# Designing a nanobody against a bacterial metal-binding protein

This site on a bacterial metal-binding protein is mostly loop, with many acidic side chains, exposed backbone and only a few hydrophobic groups. Water already satisfies such a surface well, so a binder has to replace the hydrogen bonds it displaces and find enough nonpolar contact to make the exchange worthwhile. The binder here is a 116-residue nanobody. Every structure and binding outcome below is computed, and nothing is measured.

Target sequence: MEPPKELEGHRFVGDKRIQRVHDLDSCAHEDVIGGICTSRSYATFGPDELREARNRGYKPAACCS

Starting nanobody: QVQLVESGGGLVRTGGSLRLSCAASGSISTKRAMKWYRQAPGLQREWIATINKNGNAGYASSVEGRFTGSRENEETVYLYLNNLEPEDTAVYYCEVRDYSERKRYWGQGTQVTVSS

Predicted starting complex, target first:
């Protein structure tokens, strides 16, 4: 499953449903990323960094570590 | 410039096994997820496995339980294809993405043919 175009240009995507952030460059679970995009309940970050996601209350997703 | 080279494809009978490898070279950022796709004749390219930077893997349901991905190092991953069926006949590709730069790097593919 290909990630949607709205995630292009972004390394980190936040799942608003559970306040978890995924590193798209290292995530192994394409089905999880697809589900986040289908839900339309996600965030991207500016700056596109883990620190910014944490500042907004997101914690790293276990499947990306 | 990034290059990916797949190898290990071939002709095998139903029930057989193969090991594919993907080797990355060039100036790619290290420790990225490496992904496996396949494309059967007349079909769209299908994602089948991703091996993350730490060696953990995710699989499409069509291959889970039969295929196993592993990471040898930062530049090389394997895909073990077990219990092969004729429907697994395809060109197998590896891919690396740089999401922030909107770049996808593909290998040239390696052919897997499963005979009945």
């Amino acid at each position: 499953m290909e990630p949607p175009k709205e995630l292009e240009g972004h390394r980190f995507v936040g799942d608003k449903r559970i306040q978890r952030v995924h590193d798209l460059d290292s995530c192994a679970h394409e089905d999880v990323i697809g589900g986040i995009c289908t839900s339309r309940s996600y965030a991207t970050f500016g700056p596109d960094e883990l620190r910014e996601a944490r500042n907004r209350g997101y914690k790293p997703a276990a499947c990306c570590s | 410039q990034v290059q990916l080279v797949e190898s290990g494809g071939g002709l095998v009978r139903t029930g057989g096994s193969l090991r594919l490898s993907c080797a990355a070279s060039g100036s790619i950022s290290t420790k990225r997820a490496m992904k496996w796709y396949r494309q059967a004749p007349g079909l769209q390219r299908e994602w089948i496995a991703t091996i993350n930077k730490n060696g953990n893997a995710g699989y499409a349901s069509s291959v889970e339980g039969r295929f196993t991905g592993s990471r040898e190092n930062e530049e090389t991953v394997y895909l073990y294809l077990n219990n092969l069926e004729p429907e697994d006949t395809a060109v197998y590709y590896c891919e690396v993405r740089d999401y922030s730069e909107r770049k996808r790097y593909w290998g040239q593919g390696t052919q897997v043919t499963v005979s009945s």

In the starting model, the nanobody's CDR1 forms salt bridges from R32 to target D25 and from K35 to target E30. CDR2 lies against target S26 and A28. In CDR3, R97 and R104 pair with target E2, while Y99 rests against target P3, L24 and D25.

Residues are numbered sequentially along each chain, and all edits are to the nanobody. Each design is made from, and compared with, the best one so far, which I call the template.

1. Taken alone, R32P in CDR1 is predicted to make the nanobody bind less tightly than the template. The arginine forms a salt bridge with target D25, and with proline there the model cannot place the binder reliably. Proline removes the charge and restricts the backbone, and either could account for the loss. The starting design stays the template.

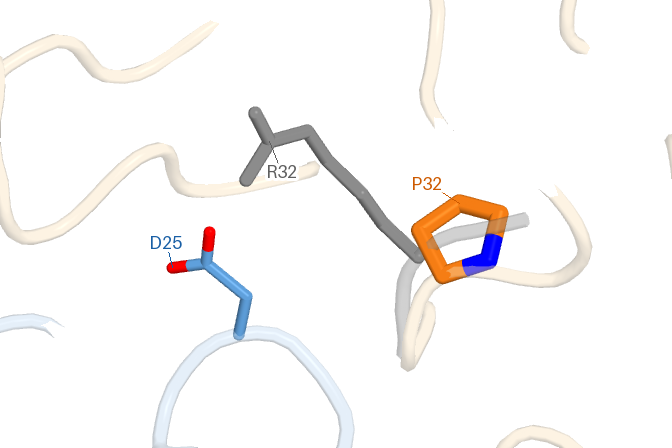
R32P beside target D25, with the old side chain in gray, the new one in orange and the target in blue. Here and below, any dashes link polar atoms that lie close in one sampled model; a bond that most other predictions lack is treated as absent in the text.

2. Following R97H, Y99T and R102K in CDR3, the target is predicted to be bound better than by the template. The pose shifts. Position 97 trades its salt bridge with target E2 for contact with E8 and a hydrogen bond to the G9 backbone. T99 leaves the tyrosine's place against target P3 and L24 to lie on H10 and R11, with a hydrogen bond to D25. K102 keeps the contact with target G9 but drops those with E8. In the framework, W47 gains a backbone hydrogen bond with target M1 and contact with D31, and Y37 moves from target E2 to P3. Binder A33 loses its hold on target D25 and S26. The gain may come from this overall reseating, and no single edit can claim it. All three carry forward.

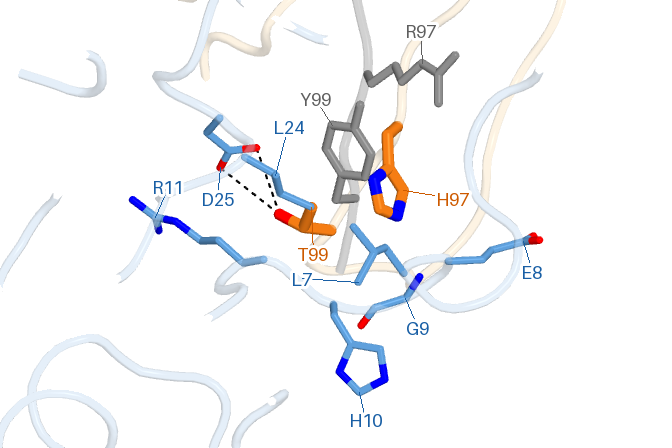
Y99T and R97H with target residues L7 to R11, L24 and D25.

3. The design with R32E, T99E and R104K is predicted to be a far worse binder than the template. There, R32 and T99 both bond to target D25, while R104 lies along target P3 and E8 and hydrogen-bonds to the P4 backbone. The variant has no dependable pose. New carboxylates near D25 plausibly repel it, though the lysine's share cannot be separated out. The edits are dropped.

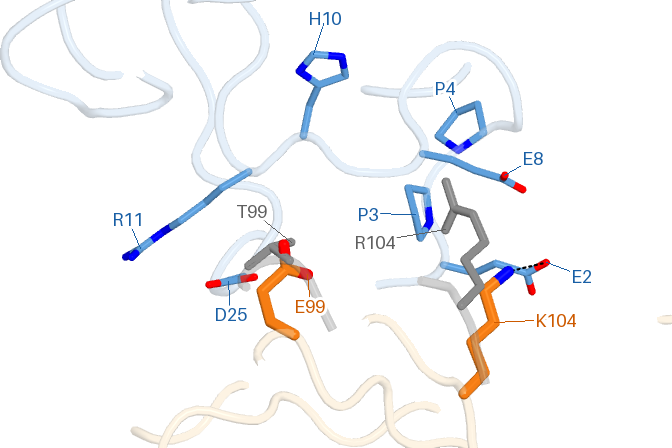
T99E and R104K with target residues including P3, P4, E8, R11 and D25.

4. On its own, K35R in CDR1 is predicted to give tighter binding than the template. Arginine keeps the lysine's contact and salt bridge with target E30 and adds a hydrogen bond to the L24 backbone, probably because its longer, branched end can serve both partners. Nearby, binder A33 and T50 gain hydrogen bonds to target D25 and E30, respectively. The prediction improves even though W47 loses target D31, R104 loses target E8, and R32 comes close to the like charge of target R11. K35R joins the template.

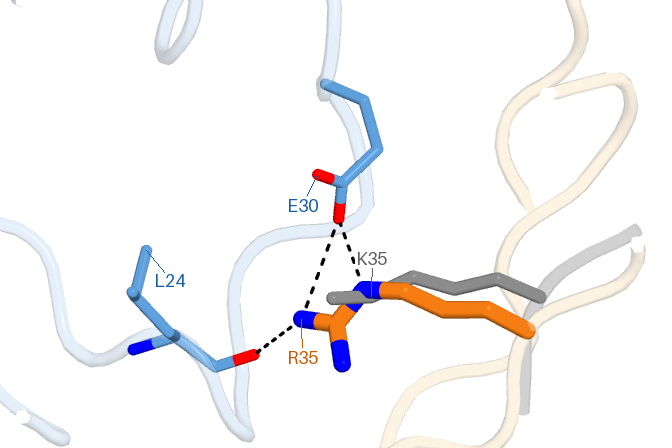
K35R with target L24 and E30.

5. With R32T in CDR1 and G58N in CDR2, the target is expected to be bound far worse than by the template. No reliable pose emerges. Threonine cannot replace the salt bridge to target D25, and asparagine adds bulk where glycine only grazes target A28. Either could be responsible, and neither is kept.

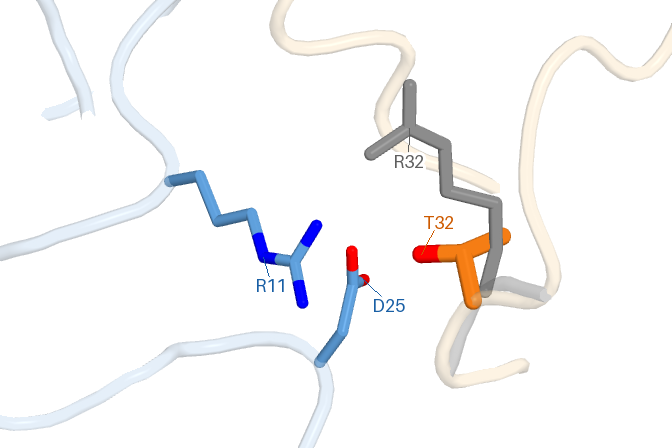
R32T laid onto the template's pose, near target R11 and D25.

6. The K102D design is modelled as a far worse binder than the template. This CDR3 lysine rests against target G9 without a salt bridge, yet the aspartate version cannot be placed with confidence. Both arginine and lysine are accommodated here, so a likely cause is negative charge close to the acidic stretch around target E8. K102 stays.

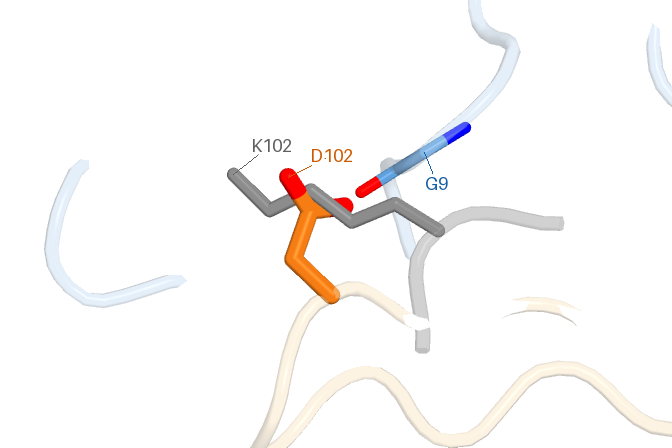
K102D beside target G9.

7. By itself, N52E in CDR2 is expected to leave binding far weaker than the template's. The asparagine touches target S26 and hydrogen-bonds to the backbone of S26 and S65, while the variant finds no convincing pose. An amide can donate hydrogen bonds to backbone carbonyls and a carboxylate cannot, which may explain the loss. N52 stays.

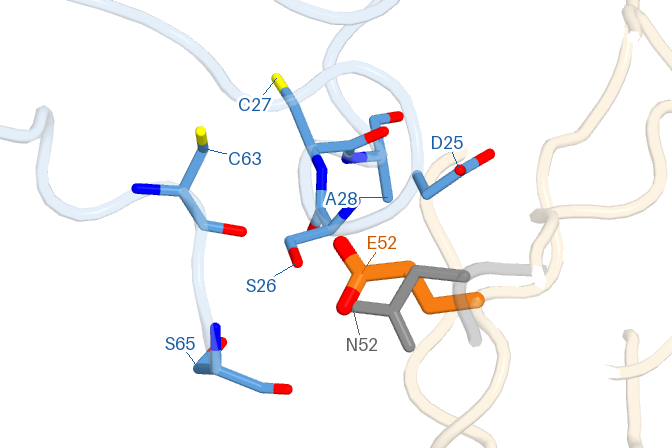
N52E laid onto the template's pose, with target D25 to A28, C63 and S65.

8. After R104A in CDR3, the target is predicted to be held far less well than by the template. The arginine lies against target P3 and hydrogen-bonds to the P4 backbone, and without it the pose becomes uncertain. Alanine is presumably too short to do either job, so this looks like an important anchor on the target's N-terminal segment. R104 is retained.

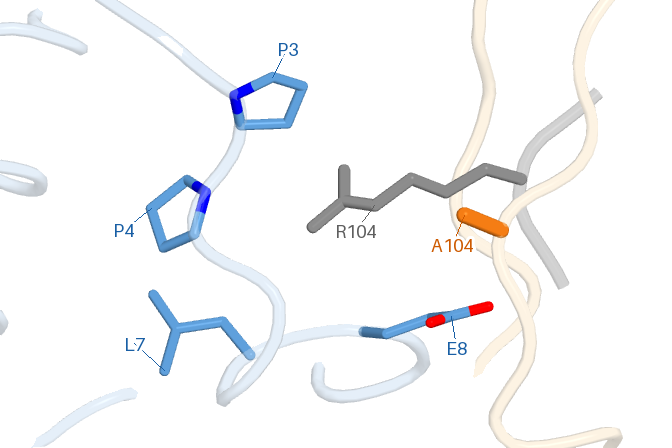
R104A with target P3, P4, L7 and E8.

9. The design combining T99E and R104Y is computed to be a far worse binder than the template. T99 sits against target G9, H10 and R11, and R104 holds target P3 and P4, but the replacements yield no trustworthy contacts. Glutamate may be too near target D25 to profit from R11, and tyrosine may fail to reproduce the arginine's hydrogen bond. Both edits are discarded.

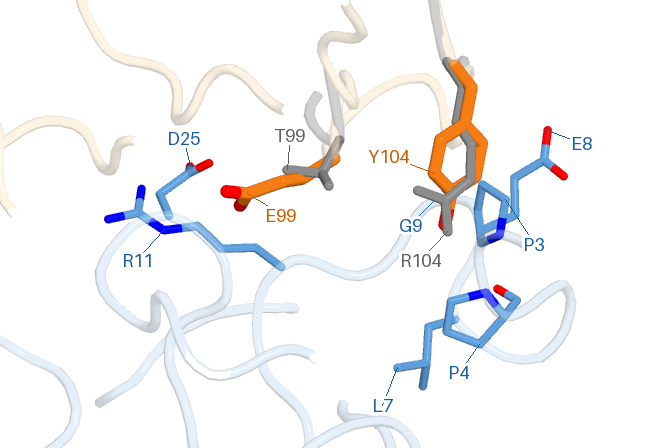
T99E and R104Y laid onto the template's pose, with target residues including P3, P4, G9, R11 and D25.

10. Taken together, R32E and N56L are predicted to make binding far weaker than the template's. The first reverses the charge facing target D25, and the second removes a CDR2 amide that hydrogen-bonds to the backbone of target S65. The model settles on no clear pose. Any attraction between E32 and target R11 seems insufficient to rescue the pair, and the template stands.

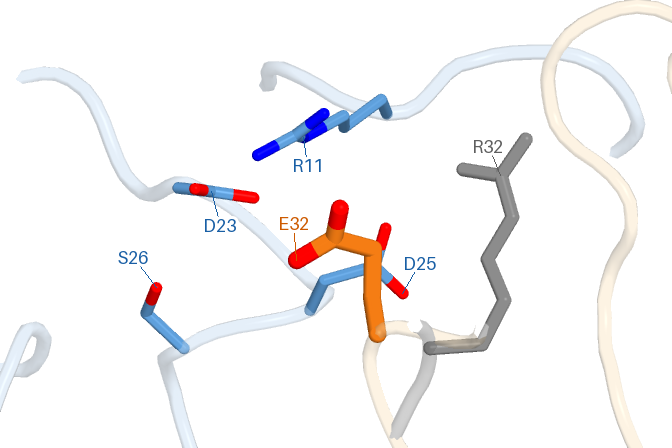
R32E laid onto the template's pose, with target R11, D23, D25 and S26.

11. Following T99F and S100E in CDR3, the target is predicted to be bound far better than by the template. Phenylalanine keeps the threonine's contact with target H10 and R11, gives up G9, and extends to L24 and D25. Binder W47 also regains target D31. Position 100 has no steady target contact before or after, so the ring covering this partly nonpolar patch is the likelier explanation, although no design separates the edits. Both enter the template.

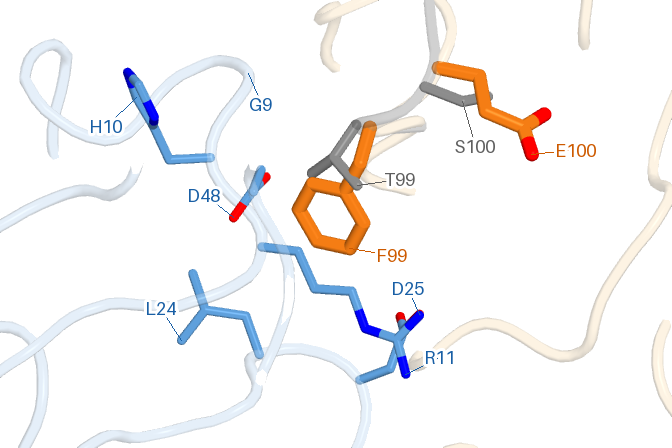
T99F and S100E with target G9, H10, R11, L24, D25 and D48.

12. The A33V design is predicted to be a far worse binder than the template. This CDR1 alanine sits against target D25 and hydrogen-bonds to it through the backbone. Valine touches D25 and S26, but that hydrogen bond disappears, along with the R32 salt bridge to target D25 and the packing of N52 against target S26. A new salt bridge from binder K53 to D25 does not compensate. The branched side chain probably wedges the loops apart, and A33 stays.

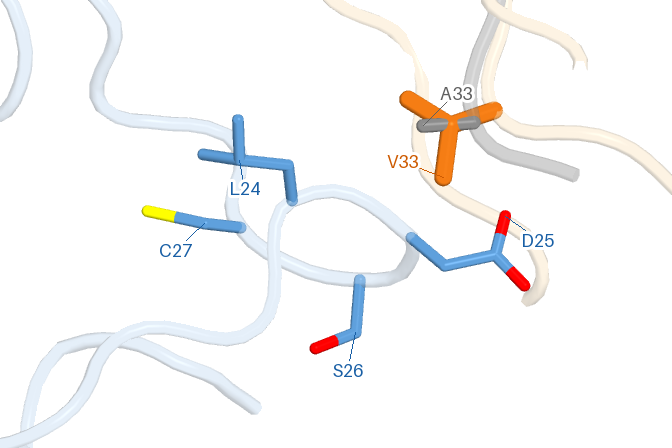
A33V with target L24, D25, S26 and C27.

13. As a set, T50V, N52F and F99P are expected to give far looser binding than the template. The original residues meet target A28, S26 and the patch around H10 and L24, respectively, and the variant has no credible pose. Losing the hydrogen bond at 52 or the aromatic ring at 99 could each be costly, and the effect of T50V is hidden among them. None is kept.

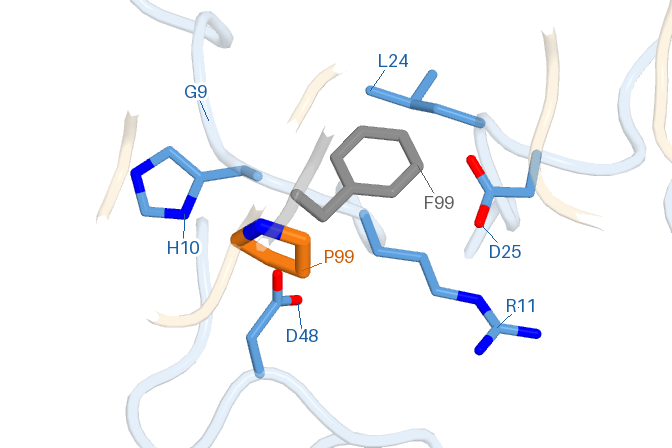
F99P with target residues including H10, R11, L24 and D25.

14. With F99L and R104V, the target is expected to be bound far worse than by the template. The edits replace the ring lying on target H10, R11, L24 and D25 and the arginine holding target P3, P4 and E8, and the pose is left unresolved. Since R104A alone is already very damaging in the model, this says little about leucine at 99. The template is unchanged.

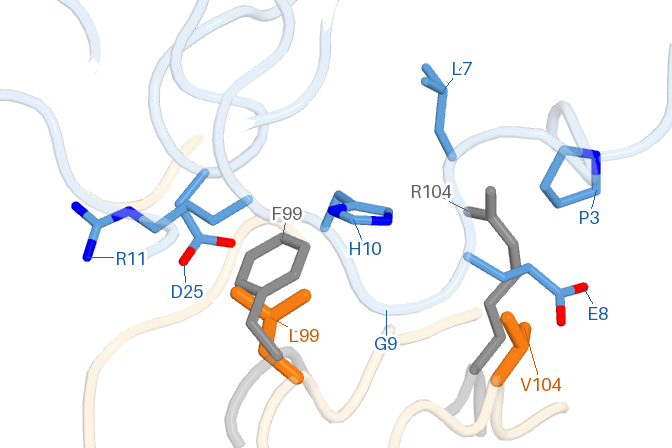
F99L and R104V with target residues including P3, E8, H10, R11 and D25.

15. The design with R32Y and A33M is modelled as a far worse binder than the template. Both original residues grip target D25, and the variant cannot be positioned reliably. Tyrosine lacks the charge for the salt bridge, and methionine probably crowds a spot where even valine fits poorly. Both are dropped.

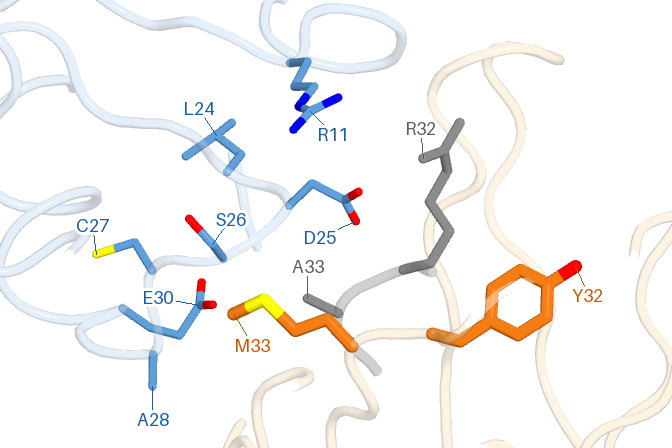
A33M and R32Y with target R11, L24 to A28, and E30.

16. Taken alone, K103L in CDR3 is predicted to weaken binding relative to the template. Lysine and leucine each only brush target E8, and neighboring binder R104 even gains a salt bridge with it. The contacts do not explain this result. K103 stays.

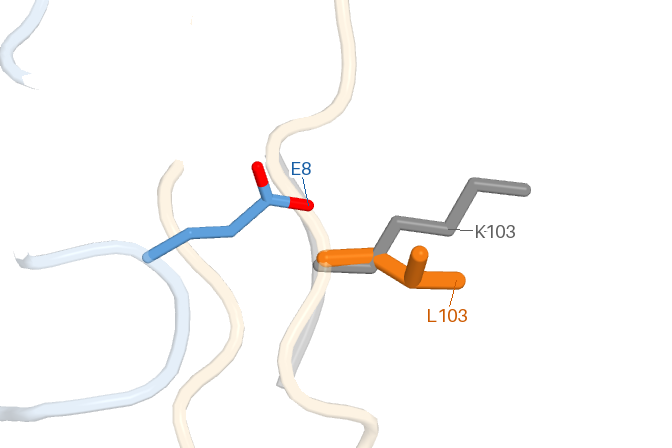
K103L beside target E8.

17. After G58E and R104G, the target is predicted to be held far less well than by the template. There is no firm pose to inspect. Glycine at 104 removes the side chain that engages target P3, P4 and E8, while glutamate at 58 adds bulk and charge near target A28. Both may contribute, and neither carries forward.

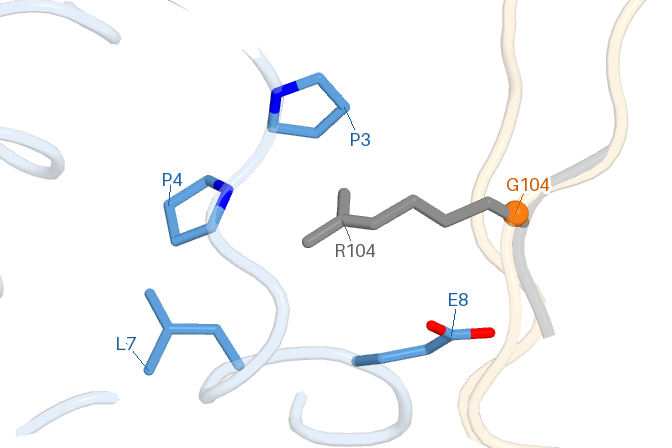
R104G laid onto the template's pose, with target P3, P4, L7 and E8.

18. The G58A design is computed to be a far worse binder than the template. Where glycine skims target A28, alanine contacts A28 and H29, and binder T50 gains a hydrogen bond to the A28 backbone. These added contacts do not account for the loss. The position may need glycine's small size or backbone freedom, which would also fit the asparagine and glutamate designs. G58 stays.

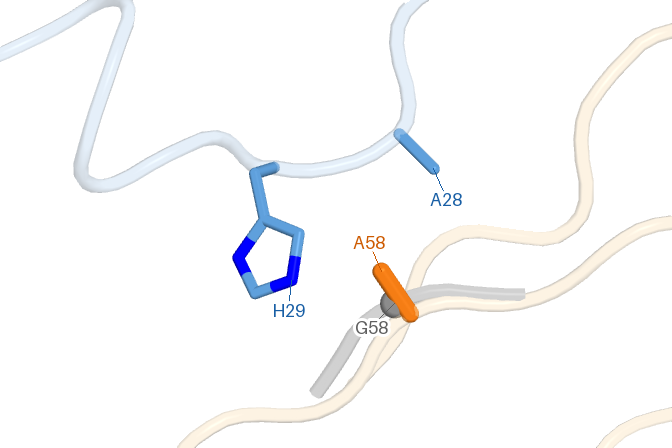
G58A with target A28 and H29.

The best overall is design 11, which differs from the start by K35R, R97H, Y99F, S100E and R102K. It is predicted to bind far better than the starting nanobody, and its interface is modelled with confidence.

Final sequence: QVQLVESGGGLVRTGGSLRLSCAASGSISTKRAMRWYRQAPGLQREWIATINKNGNAGYASSVEGRFTGSRENEETVYLYLNNLEPEDTAVYYCEVHDFEEKKRYWGQGTQVTVSS

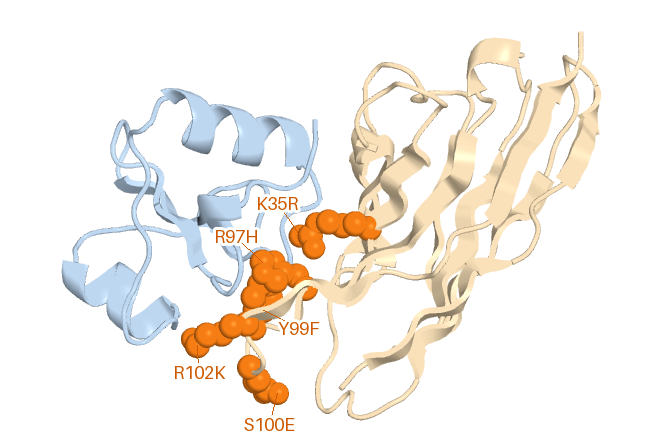
The whole final complex, with the target in pale blue, the binder in pale orange and the side chains that differ from the start as orange spheres.

The predictions favor a binder that meets this target's carboxylates with positive charge and its exposed backbone with hydrogen bonds. That means arginine at 32 for target D25, at 35 for target E30 and the L24 backbone, and at 104 for target P3, P4 and E8. Binder N52 and H97 bond to the backbone at target S26 and G9, respectively. Nonpolar contact comes from phenylalanine at 99, across target H10, R11, L24 and D25, and from framework Y37, W47 and W106. Of the retained edits, only K35R is tested alone.

The predictions also favor keeping alanine at 33, glycine at 58 and lysine at 102 and 103. They argue against replacing R32 or R104, against adding even a little bulk at 33 or 58, and against acidic side chains at 52 and 102. Acids at 32 and 99 look unfavorable too, though they appear only alongside other edits. The one added acid that survives, E100, makes no steady contact with the target.